Side-chain replacements in a minibinder directed at aegerolysin

The target is a bacterial aegerolysin.

Target sequence: MAYAQWVSYTVIADNCNLQVKNAEHSWGKFYKYDNKDDELSPEEVNGQVVEIGQEGFNIVSSCGRSDSASGTQGSFDLFDGSTKVVTLVWDCPWGSKSNSWSQTGQNRNYVVSVTGGSMNSGAIGVLTVEVIKKHVS

Starting binder: EKISKLVPIEGSDEVIEQVMKFLGGNLTYVYDGDHLPIVDGKLMRYRLVLLKDEDTDDYYLIRFVGEYSSPYYDLSVNKFDEDNNETEVDV

Here is the predicted structure of the unmutated complex.
């Protein structure tokens, strides 16, 4: 079926506002949440904001392409102003291969917790990312 | 003694106190806030409480998560060490 490989990050910001930067994919595409036919370019994803409070979440989603046997593989950064918080990386390969995702370059002034997802073949599904700025000073 | 993993919405403050008593140490609040994110097409209710142990520099995340229409949260507690290594705390 079309779009069997996908990932959707729900990003929740606490104690800070976050911006998406450096979104990229080596396979697949980004899409507007709830419609995988509604493709977003990396430029349309970059600059998305996650504000504190009830609107303090945003969703970054990626899937394979409908016109080819394609999984999705990519990354994006989360920034607090000029401060890099973390890079989130995923690999949701086409076929009967296991999924993976990781956090890299995590800034120690933040708690970053990623929950959910499936490592089995098929979609990663939904990953929830909780970012909380520490009051270390 | 044992803390229920299924927590009534109005009971979460009492559970935070129970978790803090279980954890011990010199705990201070870093953050306590509510969110209504959409997760997998569902409107959810999150309450996230981050605590710091001032003696060890460990952090604890108390997570209350449920569907918006549910009268209950599911509780989880995770510890983060100084290097942000995350481990589950069995409360």
């Amino acid at each position: 079926m079309a779009y069997a490989q996908w990932v959707s990050y729900t990003v929740i910001a606490d104690n800070c506002n976050l911006q998406v930067k450096n979104a990229e994919h080596s396979w697949g595409k980004f899409y507007k949440y709830d419609n995988k036919d509604d493709e977003l370019s990396p430029e349309e994803v970059n600059g998305q904001v996650v504000e504190i409070g009830q609107e303090g979440f945003n969703i970054v989603s990626s899937c394979g392409r409908s016109d080819s046997a394609s999984g999705t593989q990519g990354s994006f950064d989360l920034f607090d102003g000029s401060t890099k918080v973390v890079t989130l990386v995923w690999d949701c390969p086409w076929g009967s291969k296991s999924n993976s995702w990781s956090q890299t370059g995590q800034n120690r002034n933040y708690v970053v917790s990623v929950t959910g997802g499936s490592m089995n073949s098929g979609a990663i599904g939904v990953l929830t990312v909780e970012v909380i700025k520490k009051h270390v000073s | 003694e044992k803390i229920s993993k299924l927590v009534p919405i109005e009971g979460s403050d009492e559970v935070i106190e129970q978790v803090m008593k279980f954890l011990g140490g010199n705990l201070t609040y870093v953050y306590d806030g509510d969110h209504l994110p959409i997760v997998d097409g569902k409107l959810m209710r999150y309450r996230l409480v981050l605590l710091k142990d001032e003696d060890t520099d460990d952090y604890y995340l108390i997570r209350f998560v449920g569907e918006y229409s549910s009268p209950y949260y599911d509780l989880s507690v995770n510890k983060f060490d100084e290097d942000n290594n995350e481990t589950e705390v069995d409360v």

Every structure here is predicted, and every binding outcome is inferred from those structures rather than measured.

1. Y46→F and Y59→D alter the binder's second and third strands, where Y46 rests on target I12 and T128, and Y59 on target K134. Predicted binding worsens relative to the starting design, the current parent. F46 keeps both contacts and D59 adds a salt bridge to K134. The charge pair may not repay the lost aromatic ring, although the missing hydroxyl at 46 could also matter.

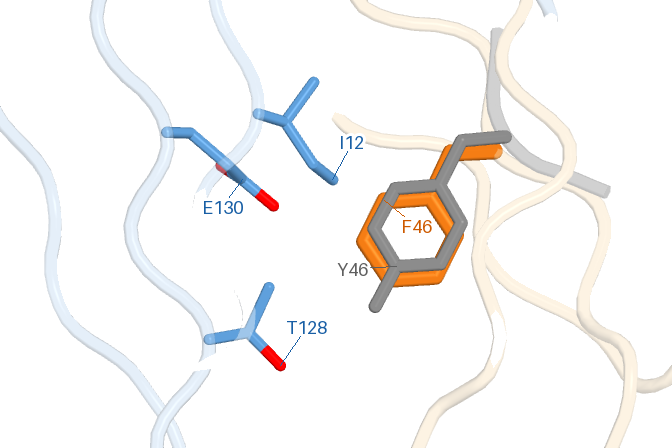
Y46→F near target I12, T128 and E130, with the old side chain gray, the new one orange and target residues blue. Dashes in these pictures mark polar contacts in a single prediction; the text follows the consensus of the predictions, so the two can differ.

2. L36→I changes a loop residue that grazes target Q54 and F57, while L50→Q changes a second-strand residue lying against target V111 and I132. The variant greatly reduces predicted binding. I36 only brushes target G53, and Q50 keeps I132 but loses V111. A polar amide probably suits this hydrophobic patch poorly.

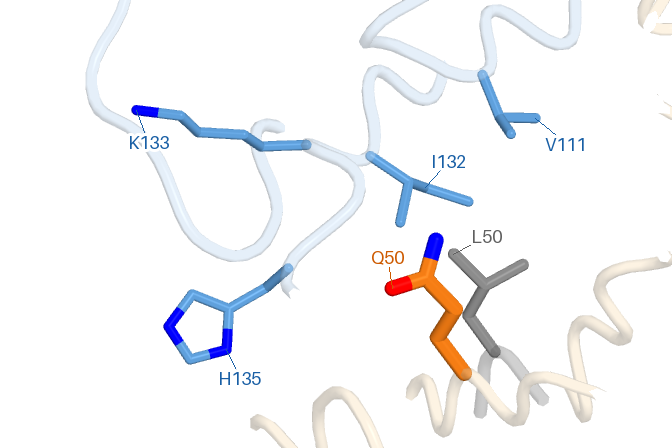
L50→Q with target V111, I132, K133 and H135.

3. R63→K and N84→M come next. Third-strand R63 hydrogen-bonds to target S113 and both packs and pairs with target E130; fifth-strand N84 hydrogen-bonds to target K134 and the Y110 backbone. Against the parent, the pair likely ties on predicted binding. K63 retains only the salt bridge, and M84 lies against target V111 and K134. New packing may offset the lost hydrogen bonds.

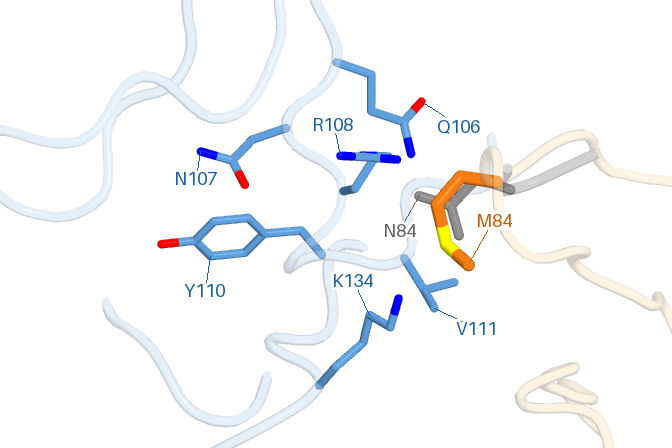
N84→M with target Q106, N107, R108, Y110, V111 and K134.

4. D40→N neutralizes a loop residue touching target V126, and L48→M alters a second-strand residue touching target E130. Predicted affinity probably sinks below the parent's. Both new side chains keep those partners, but binder Y46 loses target T128. Flexible methionine might support its neighbor less well, though the contacts do not establish a cause.

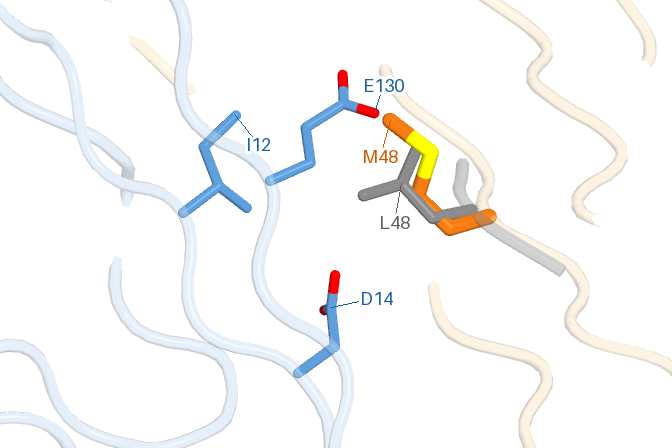
L48→M with target I12, D14 and E130.

5. D34→T replaces a first-strand residue with no steady target contact, and D83→L a loop residue salt-bridged to target R108. The model indicates a stronger interface. T34 brushes target Q54 and E55, while L83 merely grazes R108. Binder H35 gains a hydrogen bond to the target G53 backbone, and binder I38 reaches target Y33. Removing a negative charge near E55 may help, but neither replacement is tested alone. Both pass into the new parent.

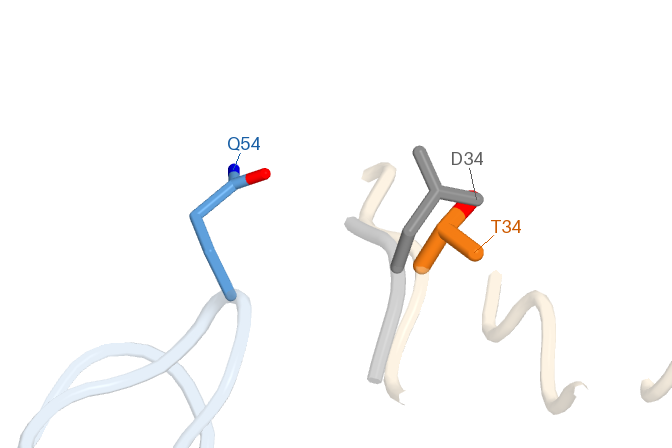
D34→T beside target Q54.

6. T34→V and L36→K change residues that lightly touch the target, T34 at Q54 and E55, and L36 at F57. Together they make predicted binding weaker. V34 has no steady contact, K36 only skims E55 and F57, and binder I38 and L61 lose target Y33 and I132, respectively. Threonine's hydroxyl may suit this polar edge better than a methyl group, and lysine finds no compensating salt bridge.

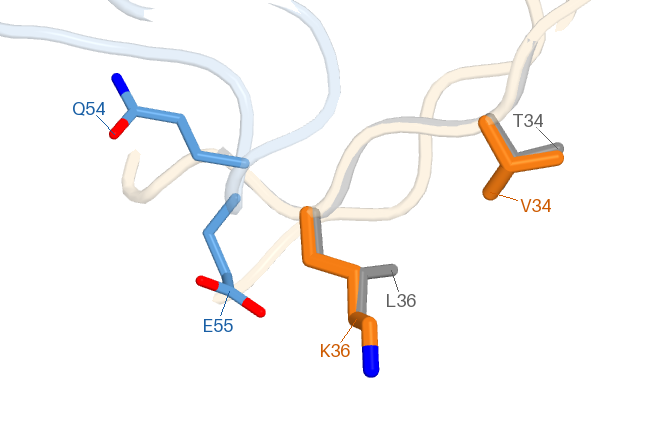
L36→K and T34→V with target Q54 and E55.

7. D40→N returns with F80→Y. D40 sits against target V126, and fourth-strand F80 against target V111. Computed binding worsens. Both contacts persist, while binder Y46 gains target E130 and binder I38 loses target Y33. The added hydroxyl may be unwelcome beside valine, but D40→N, shared with round 4, is equally suspect.

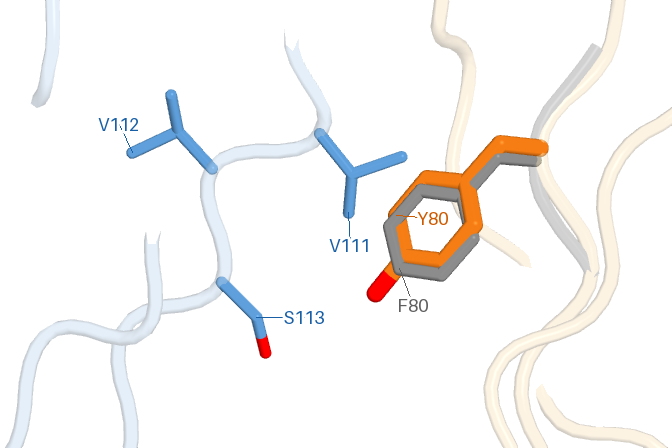
F80→Y with target V111, V112 and S113.

8. Y59→L and L83→Q follow. In this parent, Y59 lies along target K134 and hydrogen-bonds to target H135, while L83 grazes target R108. The effect on predicted binding is a large reduction. L59 keeps only K134, and Q83 has no steady partner. Binder H35, P37 and I38 also lose contacts. Together with round 1, this suggests that position 59 benefits from tyrosine's ring and hydroxyl.

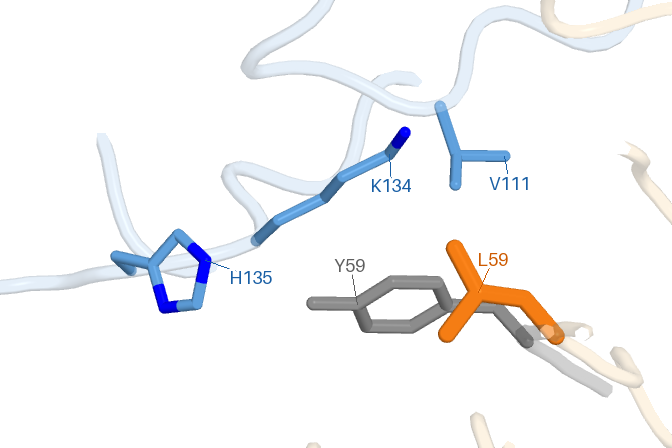
Y59→L with target V111, K134 and H135.

9. L48→K and E86→K add positive charge where L48 touches target E130 and fifth-strand E86 hydrogen-bonds to target S113. The modelled result is a likely tie with the parent, which is retained. K48 forms salt bridges with target D14 and E130, and K86 preserves the S113 bond. Binder P37 loses target F57, however, and binder I38 loses target T10 and Y33. These losses, and the cost of stripping water from charged groups, may cancel the gains.

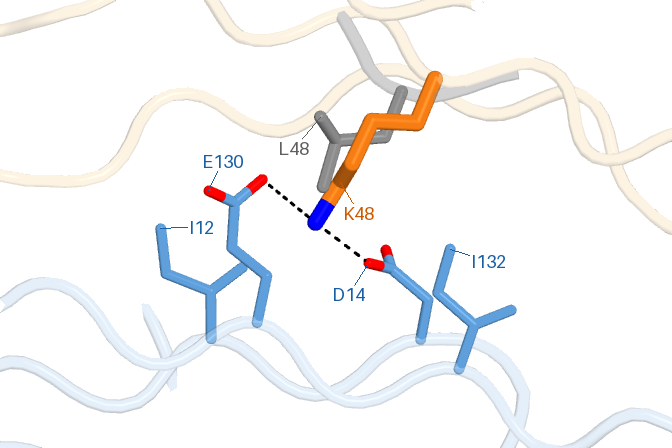
L48→K with target I12, D14, E130 and I132.

10. D32→G removes a first-strand side chain with no steady target contact, and F80→L shrinks one resting on target V111. Computed affinity probably falls below the parent's. L80 still meets V111 and G32 makes no steady contact, but binder V30, Y31 and H35 lose their links to target K134, I132 and G53, respectively. Glycine may loosen the first strand, or leucine may fill phenylalanine's space less well.

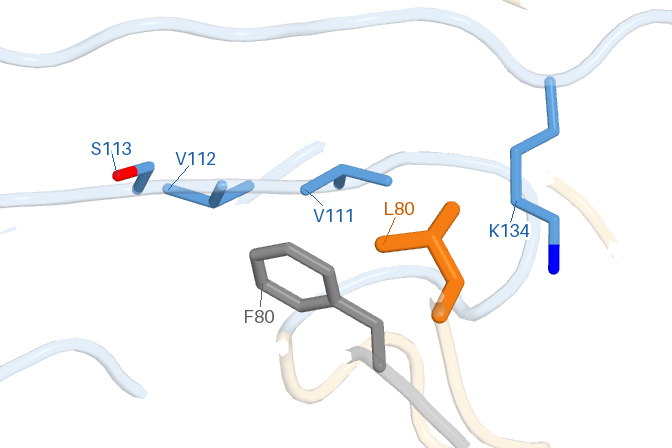
F80→L with target V111, V112, S113 and K134.

11. H35→Y and L36→V alter neighbors. First-strand H35 contacts target I12, D14 and G53, hydrogen-bonding to the latter two, whereas L36 grazes target F57. The model indicates a much weaker interface. Y35 keeps only D14, V36 has no steady contact, and binder I38 loses target T10 and Y33. Tyrosine is plausibly too long for the histidine site, although valine may also disturb the loop.

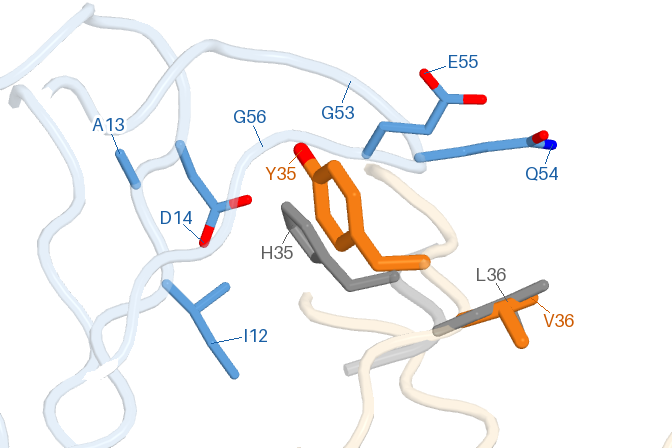
H35→Y and L36→V with target I12, A13, D14, G53, Q54, E55 and G56.

12. P37→A and E82→F affect two loops, where P37 nestles against target I12 and F57, and E82 brushes target R108. They make predicted binding far weaker. F82 forms a backbone hydrogen bond to R108, but A37 loses F57, and binder H35, I38 and L61 each shed a contact. Proline probably supplies both a hydrophobic surface and a backbone restraint that positions its neighbors.

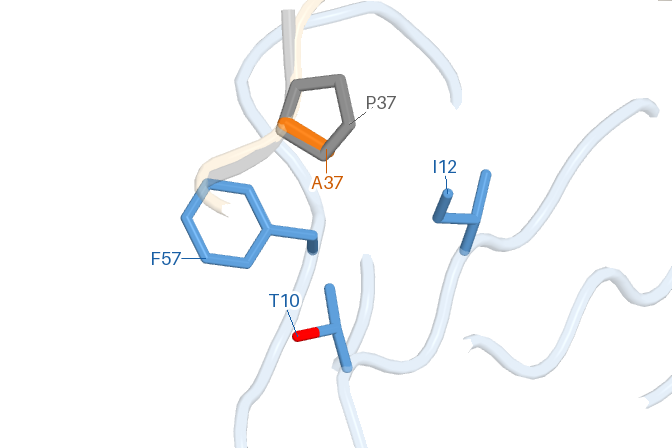
P37→A with target T10, I12 and F57.

13. V39→I enlarges a loop residue resting on target T10, and E86→A removes the side chain bonded to target S113. Expected binding worsens. I39 only skims target T10, V126 and T128, and A86 has no steady partner. Binder I38 loses T10 and Y33 on the target, and binder H35 its G53 bond. The extra carbon may displace the loop, and alanine cannot maintain the S113 bond as lysine does.

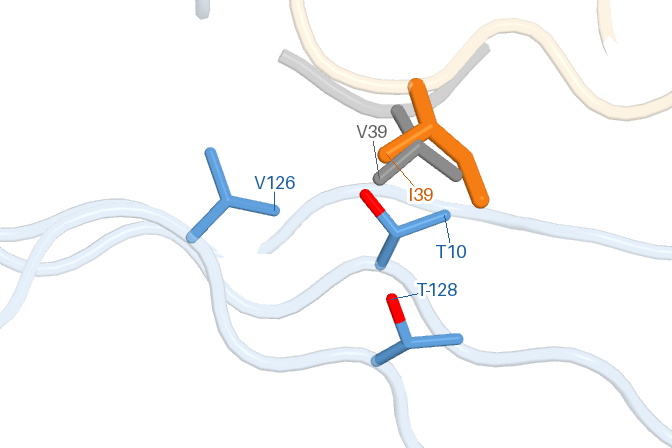
V39→I with target T10, V126 and T128.

14. P37→M accompanies N84→M. P37 contacts target I12 and F57, while N84 touches target Q106 and hydrogen-bonds to target K134 and the Y110 backbone. The variant sharply reduces predicted binding. M37 loses F57, binder H35 and I38 again lose contacts, and M84 trades hydrogen bonds for packing against target R108, V111 and K134. Since N84→M is tolerated in round 3, albeit in another background, losing proline is the likelier cause.

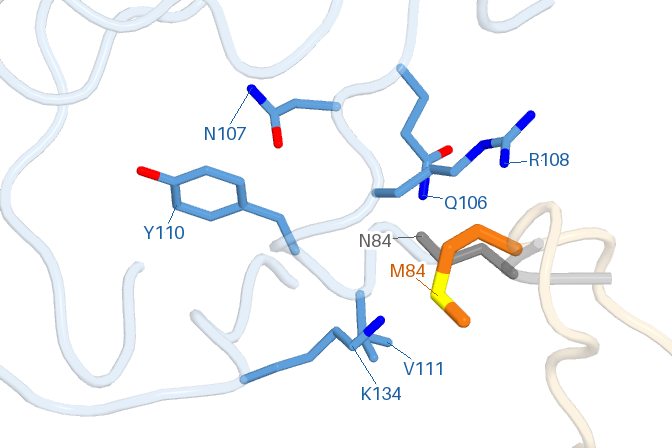
N84→M with target Q106, N107, R108, Y110, V111 and K134.

15. D40→E lengthens the loop residue on target V126, and E82→A shortens the one grazing target R108. Against the parent, the pair likely loses on predicted binding. Both contacts remain, yet binder H35, I38 and L61 lose target G53, Y33 and I132, respectively. The local contacts do not explain this, though the result echoes the earlier variants lacking D40.

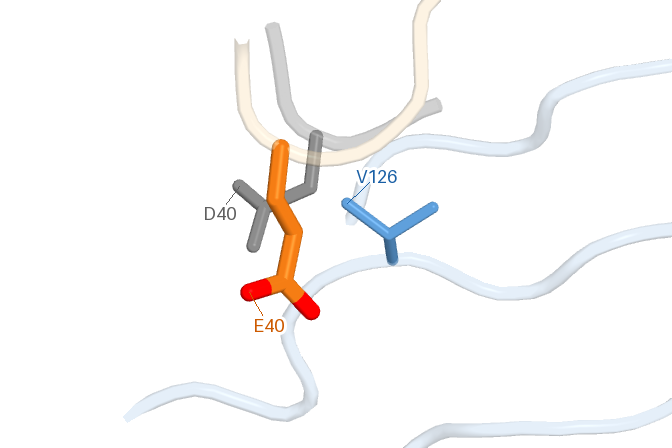
D40→E beside target V126.

16. Y31→V and Y73→S remove two aromatic rings. First-strand Y31 lies against target D14, N15 and I132 and hydrogen-bonds to D14; fourth-strand Y73 has no steady target contact. Predicted affinity probably rises above the parent's. V31 keeps all three partners without the hydrogen bond, and S73 stays clear of the target. Binder H35 and L61 lose target G53 and I132, so those contacts appear dispensable. Compact, strand-favoring valine may fit more easily, but the contacts do not explain the gain or apportion it. Both replacements are kept.

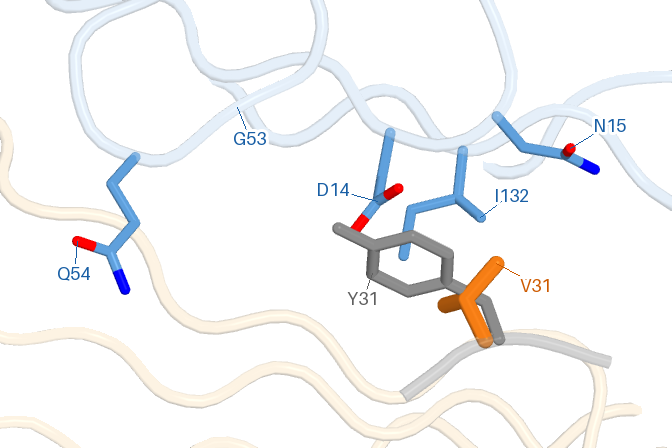
Y31→V with target D14, N15, G53, Q54 and I132.

The best design overall is that of round 16, carrying Y31→V, D34→T, Y73→S and D83→L. Its interface is confidently modelled, and its predicted binding is far better than the starting design's.

Final binder: EKISKLVPIEGSDEVIEQVMKFLGGNLTYVVDGTHLPIVDGKLMRYRLVLLKDEDTDDYYLIRFVGEYSSPYSDLSVNKFDELNNETEVDV

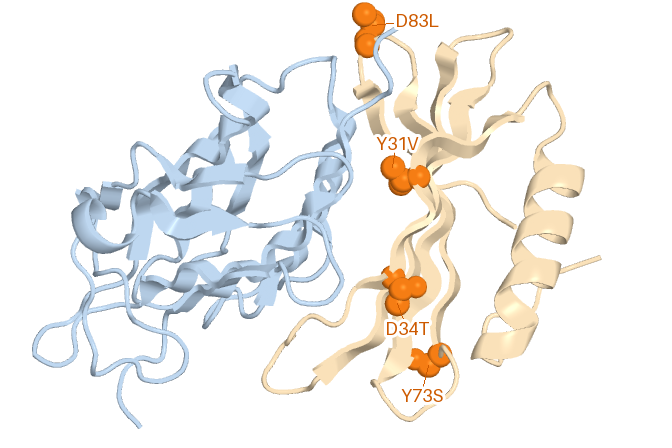
The final complex, with the target pale blue, the binder pale orange and side chains that differ from the start as orange spheres.

Because all replacements come in pairs, preferences at single positions remain inferences. The predictions favor a binder that covers two hydrophobic patches on the target's strands. At target I12 and F57, they favor rigid proline at binder position 37, supported by H35, which also bonds to target D14, and by I38, V39 and Y46. At target V111 and I132, they favor nonpolar L50 and F80, with compact V31 alongside.

Around these patches, the favored binder residues are tyrosine at 59 against target K134, a positive side chain at 63 for target E130, and a hydrogen-bonding one at 86 for target S113. Leucine at 36, aspartate at 40 and uncharged, polar threonine at 34 are worth keeping, while positions 48 and 84 show some tolerance. The predictions discourage replacing P37 or Y59, enlarging H35 and making position 50 polar. They also give little reason to pursue salt bridges for their own sake, since the variants that add them at 48 and 59 bring no predicted gain, and the best design does without the one to target R108.